There is a tryptophan almost at the very end of this target, two residues short of the C-terminus, and it makes a good landmark: a broad aromatic side chain on a helical surface, with acidic residues close by on one side and a greasy stretch on the other. The target is the DUF2384 domain-containing protein from Sanguibacter suaedae, and the binder is a nanobody. Everything here, structures and binding outcomes alike, is computed, and nothing has been measured.

The target reads: MSISAIVEAHGNTTRMNDHEVARRLVNHLGATAVAALAGSKDAKAPFRWMKETTPSAGASERMRVAHRVWQVLADGENEHTARAWFVGANPLLGEQSPVLALREGRCTEVLQAATAFLDGSWGA
The starting nanobody reads: QVQLVESGGGLVQAGGSLRLSCAASGITFSINVMAWYRQDPGKQRALVARITRGGRTEYDDSVKGRFTISRDNAKNTVHLQMNSLKPEDTAVYYCNAENYLFREDYWGQGTQVTVSS

Folding the sequences together gives this model.
């Protein structure tokens, strides 16, 4: 059993740098949604984050929450369902979309809404 | 109030089989990534097998083809079927639940597996 296996068990998303998180989210959700959820007024900011620019701490936090949610939603579901969840009105978020709730810093509420969705959709 | 309770460990001869079980309570089981870790005397815990909510599995190379992890979300249990056991598999085995959304880990107290030559 290697040191790498031990470290991987405790922090898969944590080890990923901001540029890679941005790249993956843009591939999944598109740059417009990523800019929105990260709290940026600049729709092109995610393209810069993918390459050379370090996002603010707040934008990084929001993107990392979104990436964790995406990973869990896409496991066992199709990507269309995961994408639709991010942009659709959510009753646990006051009929706001998860993208817009993340933009407002409501990270814990988004994680709770994702938990409720996944628990209700998990079948035997 | 989270509890992970392992069972099924014991003494077995090389070449034999054991089936480890872990019963979970106090968590939203279905969204957790479940895993088995082992701990050798004097060493840190090491990943043996992992299974995601969707059923995707990962194994340490040393157990691939011999061990099978499975889960039953209706019963809140995870299992490790250990076949073709070797003396090198002797360790304390721990059940682990990881909530990726909230970045939380929970651990059982462990079950001893001893493989005699």
């Amino acid at each position: 059993m290697s040191i790498s296996a031990i470290v991987e068990a405790h922090g898969n998303t944590t080890r990923m740098n901001d540029h890679e998180v941005a790249r993956r989210l843009v591939n999944h959700l598109g740059a417009t949604a990523v800019a929105a959820l990260a709290g940026s007024k600049d729709a092109k900011a995610p393209f810069r984050w993918m390459k050379e620019t370090t996002p603010s701490a707040g934008a990084s936090e929001r993107m990392r929450v979104a990436h964790r949610v995406w990973q869990v939603l896409a496991d066992g579901e199709n990507e269309h369902t995961a994408r639709a969840w991010f942009v659709g009105a959510n009753p646990l978020l006051g009929e706001q979309s998860p993208v817009l709730a993340l933009r407002e810093g409501r990270c814990t509420e988004v994680l709770q809404a994702a938990t409720a969705f996944l628990d209700g959709s998990w079948g035997a | 109030q989270v509890q992970l309770v392992e069972s099924g460990g014991g003494l077995v001869q090389a070449g034999g089989s054991l089936r480890l079980s872990c019963a979970a309570s106090g968590i939203t089981f279905s969204i957790n990534v479940m895993a088995w870790y082992r701990q050798d005397p004097g060493k840190q815990r090491a990943l043996v097998a992992r299974i995601t909510r969707g059923g995707r599995t990962e194994y340490d190379d040393s157990v691939k083809g011999r061990f099978t992890i499975s889960r039953d979300n209706a019963k809140n249990t995870v299992h490790l079927q250990m076949n073709s056991l070797k003396p090198e598999d002797t360790a304390v085995y721990y059940c682990n639940a990881e909530n990726y959304l909230f970045r939380e880990d929970y651990w059982g107290q462990g079950t001893q597996v001893t493989v005699s030559s």

Numbering simply runs along each chain, so the nanobody numbers are not from an antibody scheme. The landmark is the target's W122. Near it sit the target's D75, E77 and D119, all acidic, and L118. Further along are R68, V69, V72 and L111. In the starting model, the binder's CDR1 and CDR2 cover the acidic end, while its CDR3 lies along R68 and the greasy residues. Each candidate is compared with the parent sequence, meaning the best design so far.

The first candidate is R53G, in CDR2. If this mutation were made, binding to the target would probably be improved. In the parent sequence, R53 makes a backbone hydrogen bond to D75, and its side chain lies against D75, L118 and W122. G53 keeps only a faint touch on W122. The binder resettles, T52 and G54 lose their hydrogen bonds to D75, and N73 gains one to the backbone of W122. On paper that is mostly loss, so the contacts don't explain the gain. G53 goes into the parent sequence.

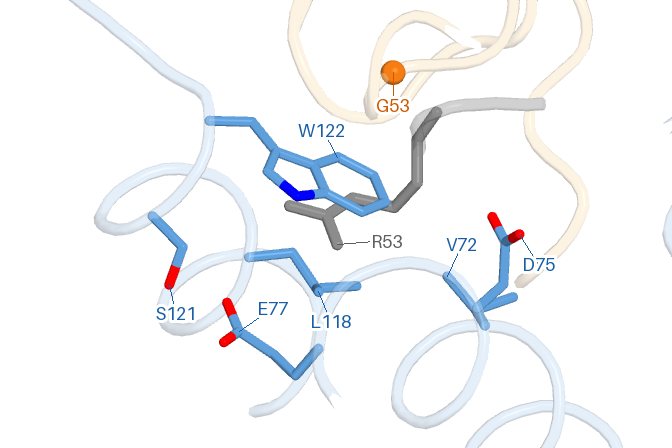
R53G in CDR2, with target residues D75, L118 and W122 among those drawn. These views use one predicted model apiece and draw its polar contacts as dashes; the discussion ignores those that don't recur across predictions.

Next, three mutations together: I31Y in CDR1, G53W in CDR2 and Y100T in CDR3. Carrying them, the binder is predicted to form an interaction far weaker than that of the parent sequence. Y31 still rests on T115 and L118, as I31 does. W53 reaches G76 and L118. T100 trades a contact with H10 for V72 and a backbone hydrogen bond to R68. T52 and G54 regain their hydrogen bonds to D75, but T28 lets go of D119, S30 of W122, and N73 of the W122 backbone. Two bulky aromatics arriving at once may be hard to seat, but this candidate can't say which mutation does the harm. The parent sequence stands.

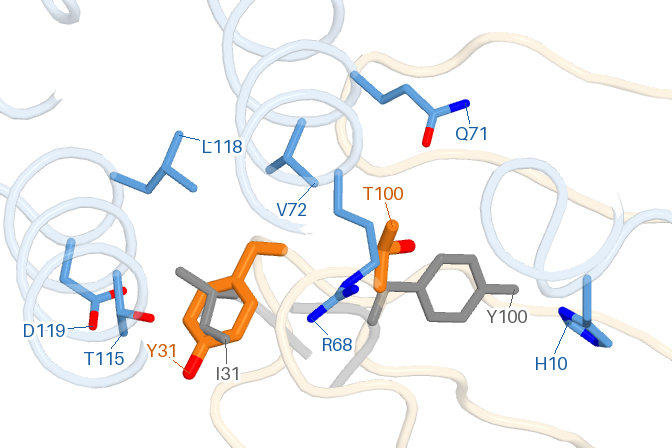
I31Y and Y100T, with target residues R68, V72, T115 and L118 among those drawn.

Now F102L, in CDR3. Verdict, as a prediction: impaired binder. F102 lies against the target's L111 and Q112; L102 keeps L111 and loses Q112. Leucine is smaller and has no aromatic ring, so it probably covers less of this surface. F102 stays.

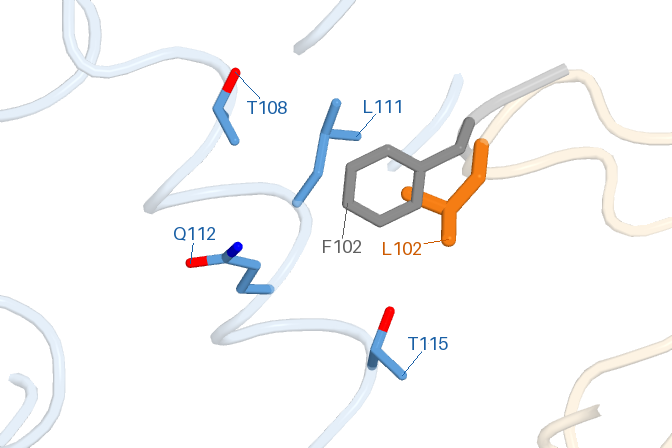
F102L in CDR3, with target residues L111 and Q112 among those drawn.

One position back in the same loop is Y100I. From what the model says, this mutation likely enhances binding. Y100 touches only H10 in the parent sequence. I100 turns to R68 and V72 instead, and its backbone hydrogen-bonds to R68. T52 also picks up D75 again, by hydrogen bond and by packing, while I31 loses T115. A plausible reason is that a purely greasy side chain suits V72 better than a tyrosine with its polar hydroxyl. I100 is carried forward.

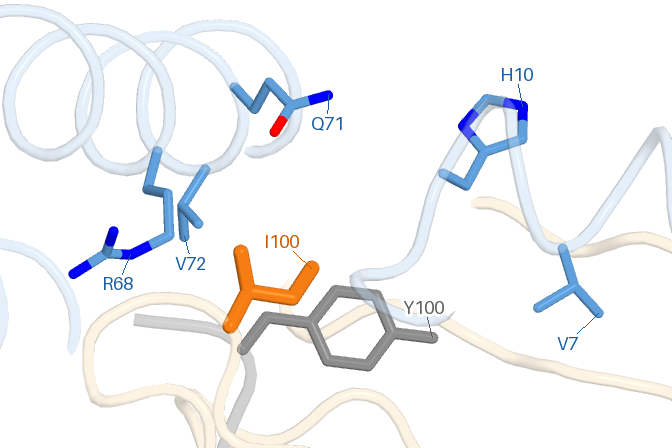
Y100I in CDR3, with target residues H10, R68 and V72 among those drawn.

The next candidate changes charge in three places: S30R in CDR1, E58N in CDR2 and R103E in CDR3. If these were made together, binding would probably be improved. S30 hydrogen-bonds to D119 and leans on W122. R30 keeps W122, forms a salt bridge with E77, and hydrogen-bonds to the backbone of G76 and L118. At 58, a slight contact with I6 and H10 shrinks to I6 alone. At 103, an arginine that sat near the target's R15 and R68, positive facing positive, becomes a glutamate in a salt bridge with R68. Elsewhere, I31 regains T115, while N73 loses the W122 backbone and L101 loses T115. Better-matched charge is the likely theme, though the three mutations can't be separated here. All three join the parent sequence.

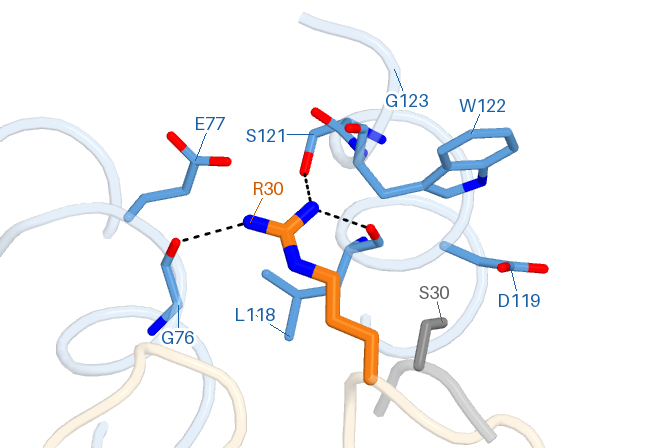
S30R in CDR1, with target residues G76, E77, L118 and W122 among those drawn.

Here is I31Y again, this time alone. Carrying it, the binder is predicted to interact far more weakly than the parent sequence does. Y31 rests on the same T115 and L118 as I31. Around it, though, T28 loses T115 and D119, and R30 loses its hydrogen bond to the G76 backbone. The larger, more polar tyrosine probably disturbs its neighbors. With nothing else changed, the blame falls on this mutation, and I31 stays.

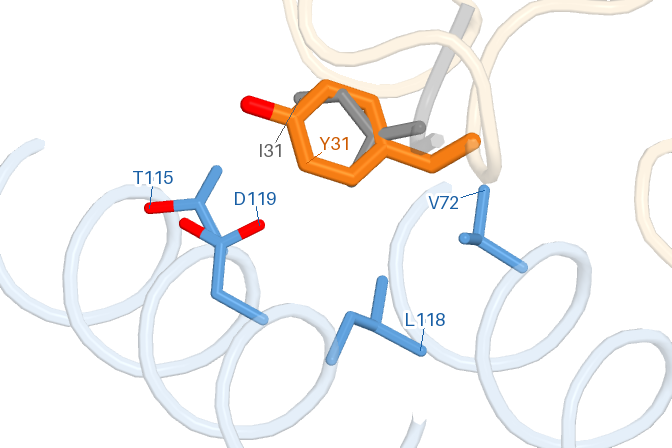
I31Y in CDR1, with target residues T115, L118 and D119 among those drawn.

Now a partial step back, R30S and N58E, plus D105E in CDR3. Verdict, as a prediction: equivalent binder. S30 gives up the salt bridge with E77 and the backbone hydrogen bonds, returning to D119 while keeping W122. E58 now hydrogen-bonds to S4, side chain and backbone, and touches I3. Position 105 has no steady contact with the target before or after. I100 drops its packing on R68, while N73 and L101 recover earlier contacts. The new polar contacts at S4 may make up for those lost at E77. E103 is still in place throughout. With no clear gain, the parent sequence stays as it was.

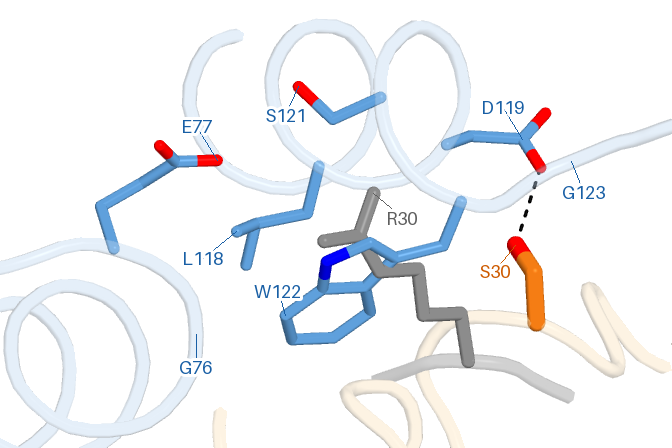
R30S in CDR1, with target residues E77, L118, D119 and W122 among those drawn.

Back to position 102, with F102W. From what the model says, this mutation likely diminishes binding. F102 rests on L111. W102 covers L111, T108 and Q112, and hydrogen-bonds to T115. Yet T28 loses T115, and R30 loses the G76 backbone. The larger tryptophan may gain its own contacts at its neighbors' expense. F102 stays.

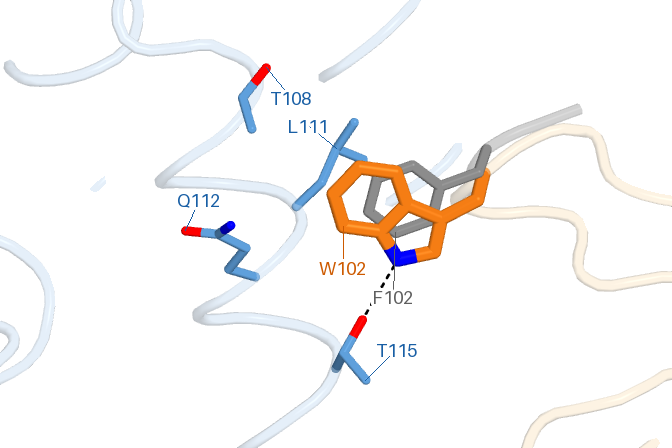
F102W in CDR3, with target residues T108, L111, Q112 and T115 drawn.

R50F comes next, in CDR2. If it were made, binding would probably be untouched. R50 has no steady contact with the target. F50 lies against I6, V7 and H10, and as the binder shifts, V33 reaches H10 and T52 reaches I6. Why this added greasy contact brings no predicted gain, the contacts don't show. R50 is kept.

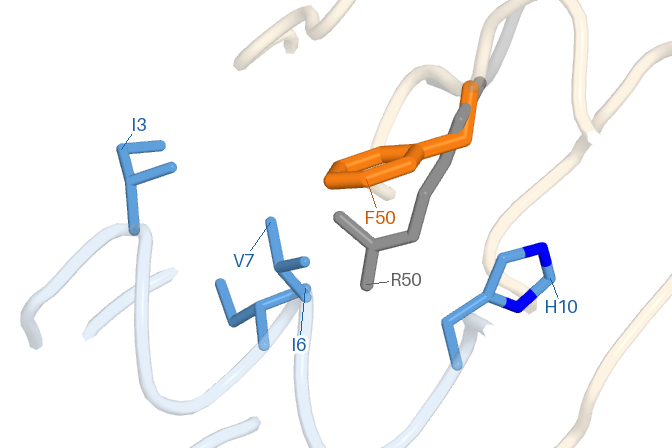
R50F in CDR2, with target residues I3, I6, V7 and H10 drawn.

Three neighbors in CDR3 now change together: I100L, L101I and F102P. Carrying them, the binder is predicted to form a far weaker interaction than the parent sequence. In the parent, I100 and L101 both make backbone hydrogen bonds to R68, with L101 against V69, V72 and L111, and F102 on L111. For this variant the model can't settle on a trustworthy placement, so there are no new contacts to compare. Proline is rigid and has no aromatic ring, which may hurt, but no single mutation can be held responsible. The parent sequence is unchanged.

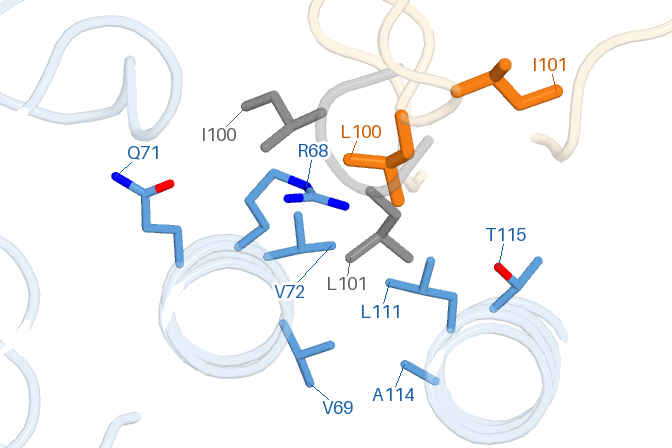
I100L and L101I, with the variant laid onto the earlier design's pose and target residues R68, V69, V72 and L111 among those drawn.

L101F tests the middle of that stretch alone. Verdict, as a prediction: severely impaired binder. F101 keeps the backbone hydrogen bond to R68 and the contacts with V69, V72 and L111, then adds R68, A114 and T115. The only listed loss is T52's packing on D75. More contact, much worse prediction: perhaps the bulkier ring is crowded here. L101 remains.

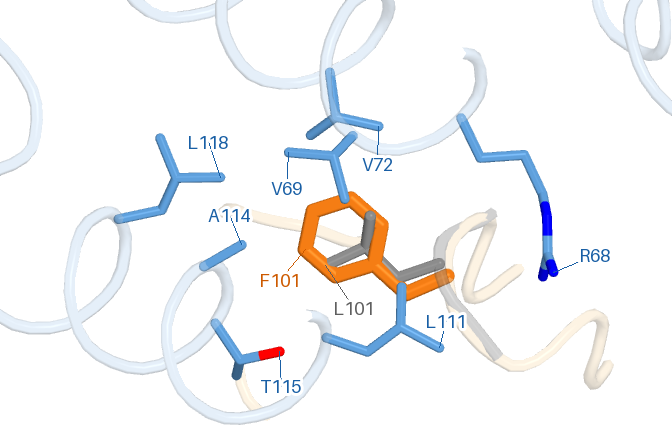
L101F in CDR3, with target residues R68, V72, L111, A114 and T115 among those drawn.

Then Y59S, in CDR2. From what the model says, this mutation likely has no effect on binding. Neither Y59 nor S59 holds a steady contact with the target, which fits. The binder shifts, and T52 picks up V7. Y59 is retained.

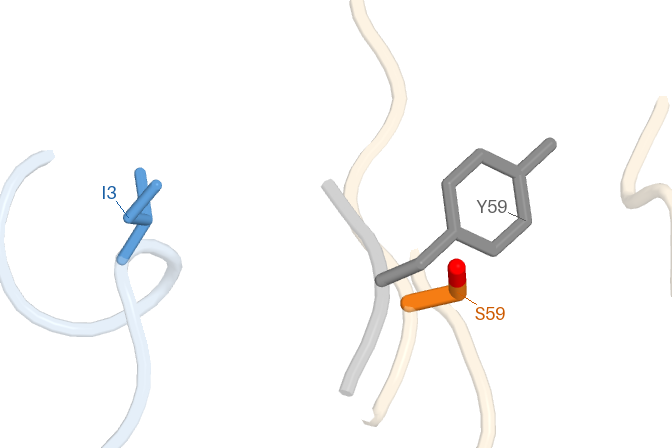
Y59S in CDR2, with target residue I3 drawn.

Position 50 returns with R50Y. If it were made, binding would probably be untouched. Y50 gains I6, where R50 had nothing steady, and in the shifted pose R30 loses W122. One contact gained and one lost may roughly cancel. R50 stays.

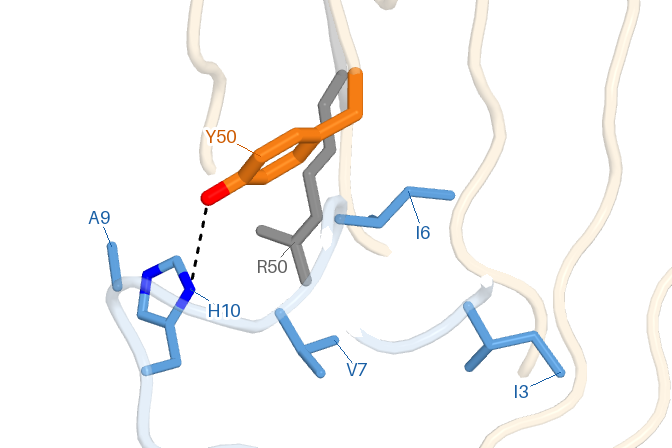
R50Y in CDR2, with target residues I6, V7 and H10 among those drawn.

Now G54P, in CDR2. Carrying it, the binder is predicted to interact more weakly than the parent sequence. G54 makes a backbone hydrogen bond to D75. P54 loses it and rests on D75 and W122 instead. R30 swings to a salt bridge with D119 but loses the G76 backbone; T28 loses D119, and I100 its packing on R68. Proline has no backbone N-H to offer, so the lost hydrogen bond is a likely cause. G54 is kept.

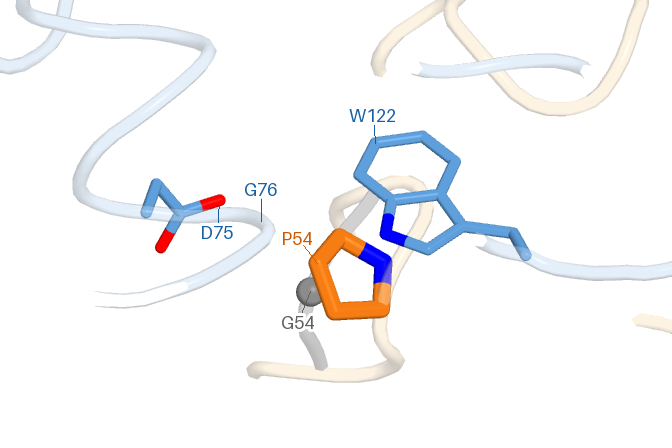
G54P in CDR2, with target residues D75, G76 and W122 drawn.

The same position again, as G54T. Verdict, as a prediction: severely impaired binder. T54 touches G76 and W122, and once more the backbone hydrogen bond to D75 is gone. R30 moves to D119, including its backbone, and loses the G76 backbone. R56 packs on D75, while T28 loses both T115 and D119. The missing hydrogen bond is again a likely part of the cost. G54 stays in the parent sequence.

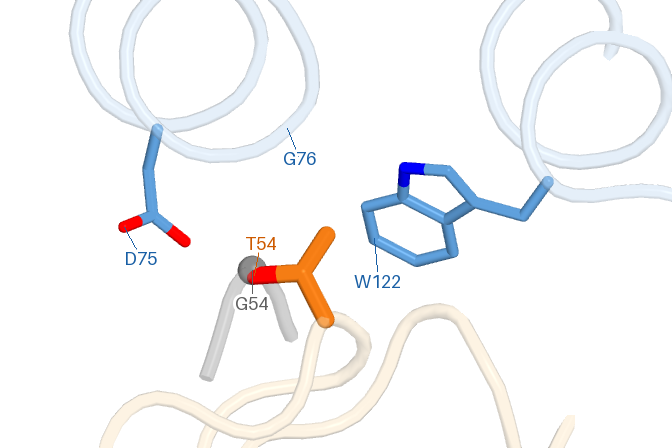
G54T in CDR2, with target residues D75, G76 and W122 drawn.

So the best design overall carries S30R, R53G, E58N, Y100I and R103E, and is predicted to bind far better than the starting nanobody.

The final sequence reads: QVQLVESGGGLVQAGGSLRLSCAASGITFRINVMAWYRQDPGKQRALVARITGGGRTNYDDSVKGRFTISRDNAKNTVHLQMNSLKPEDTAVYYCNAENILFEEDYWGQGTQVTVSS

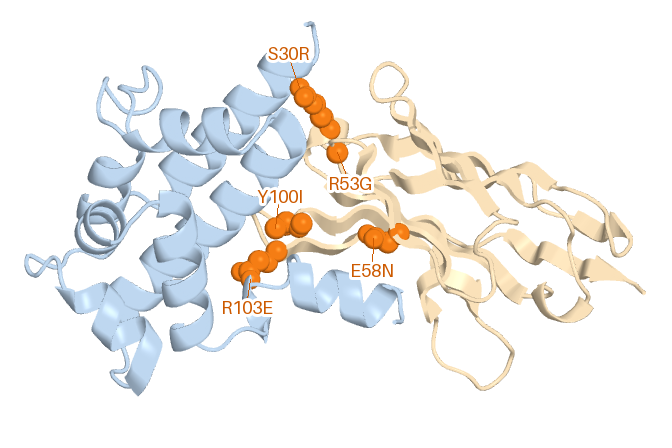
The whole final complex, target pale blue and binder pale orange, with the side chains that differ from the start as orange spheres.

What does this target want from a binder? The predictions favor a compact CDR2 against D75: glycine at 53 rather than arginine, and glycine at 54, where both proline and threonine cost the backbone hydrogen bond. T52 and R56 also meet D75 in the final model, but neither was varied. In CDR1, they favor isoleucine at 31, against T115 and L118, and not tyrosine.

In CDR3, they favor a close-fitting greasy run: isoleucine over tyrosine at 100, leucine over phenylalanine at 101, and phenylalanine at 102, where leucine and tryptophan both do worse. Extra contact alone is a poor guide, as F101 and W102 show.

For charge, a glutamate at 103 facing R68 makes sense, and so does an arginine at 30 facing E77, but they arrived together with E58N. The partial step back suggests that R30 and N58 may not be essential, though D105E changed with them. Positions 50 and 59 look tolerant in the substitutions tried. Above all, the predictions advise against bulk at 31 and 101, and against giving up glycine at 54.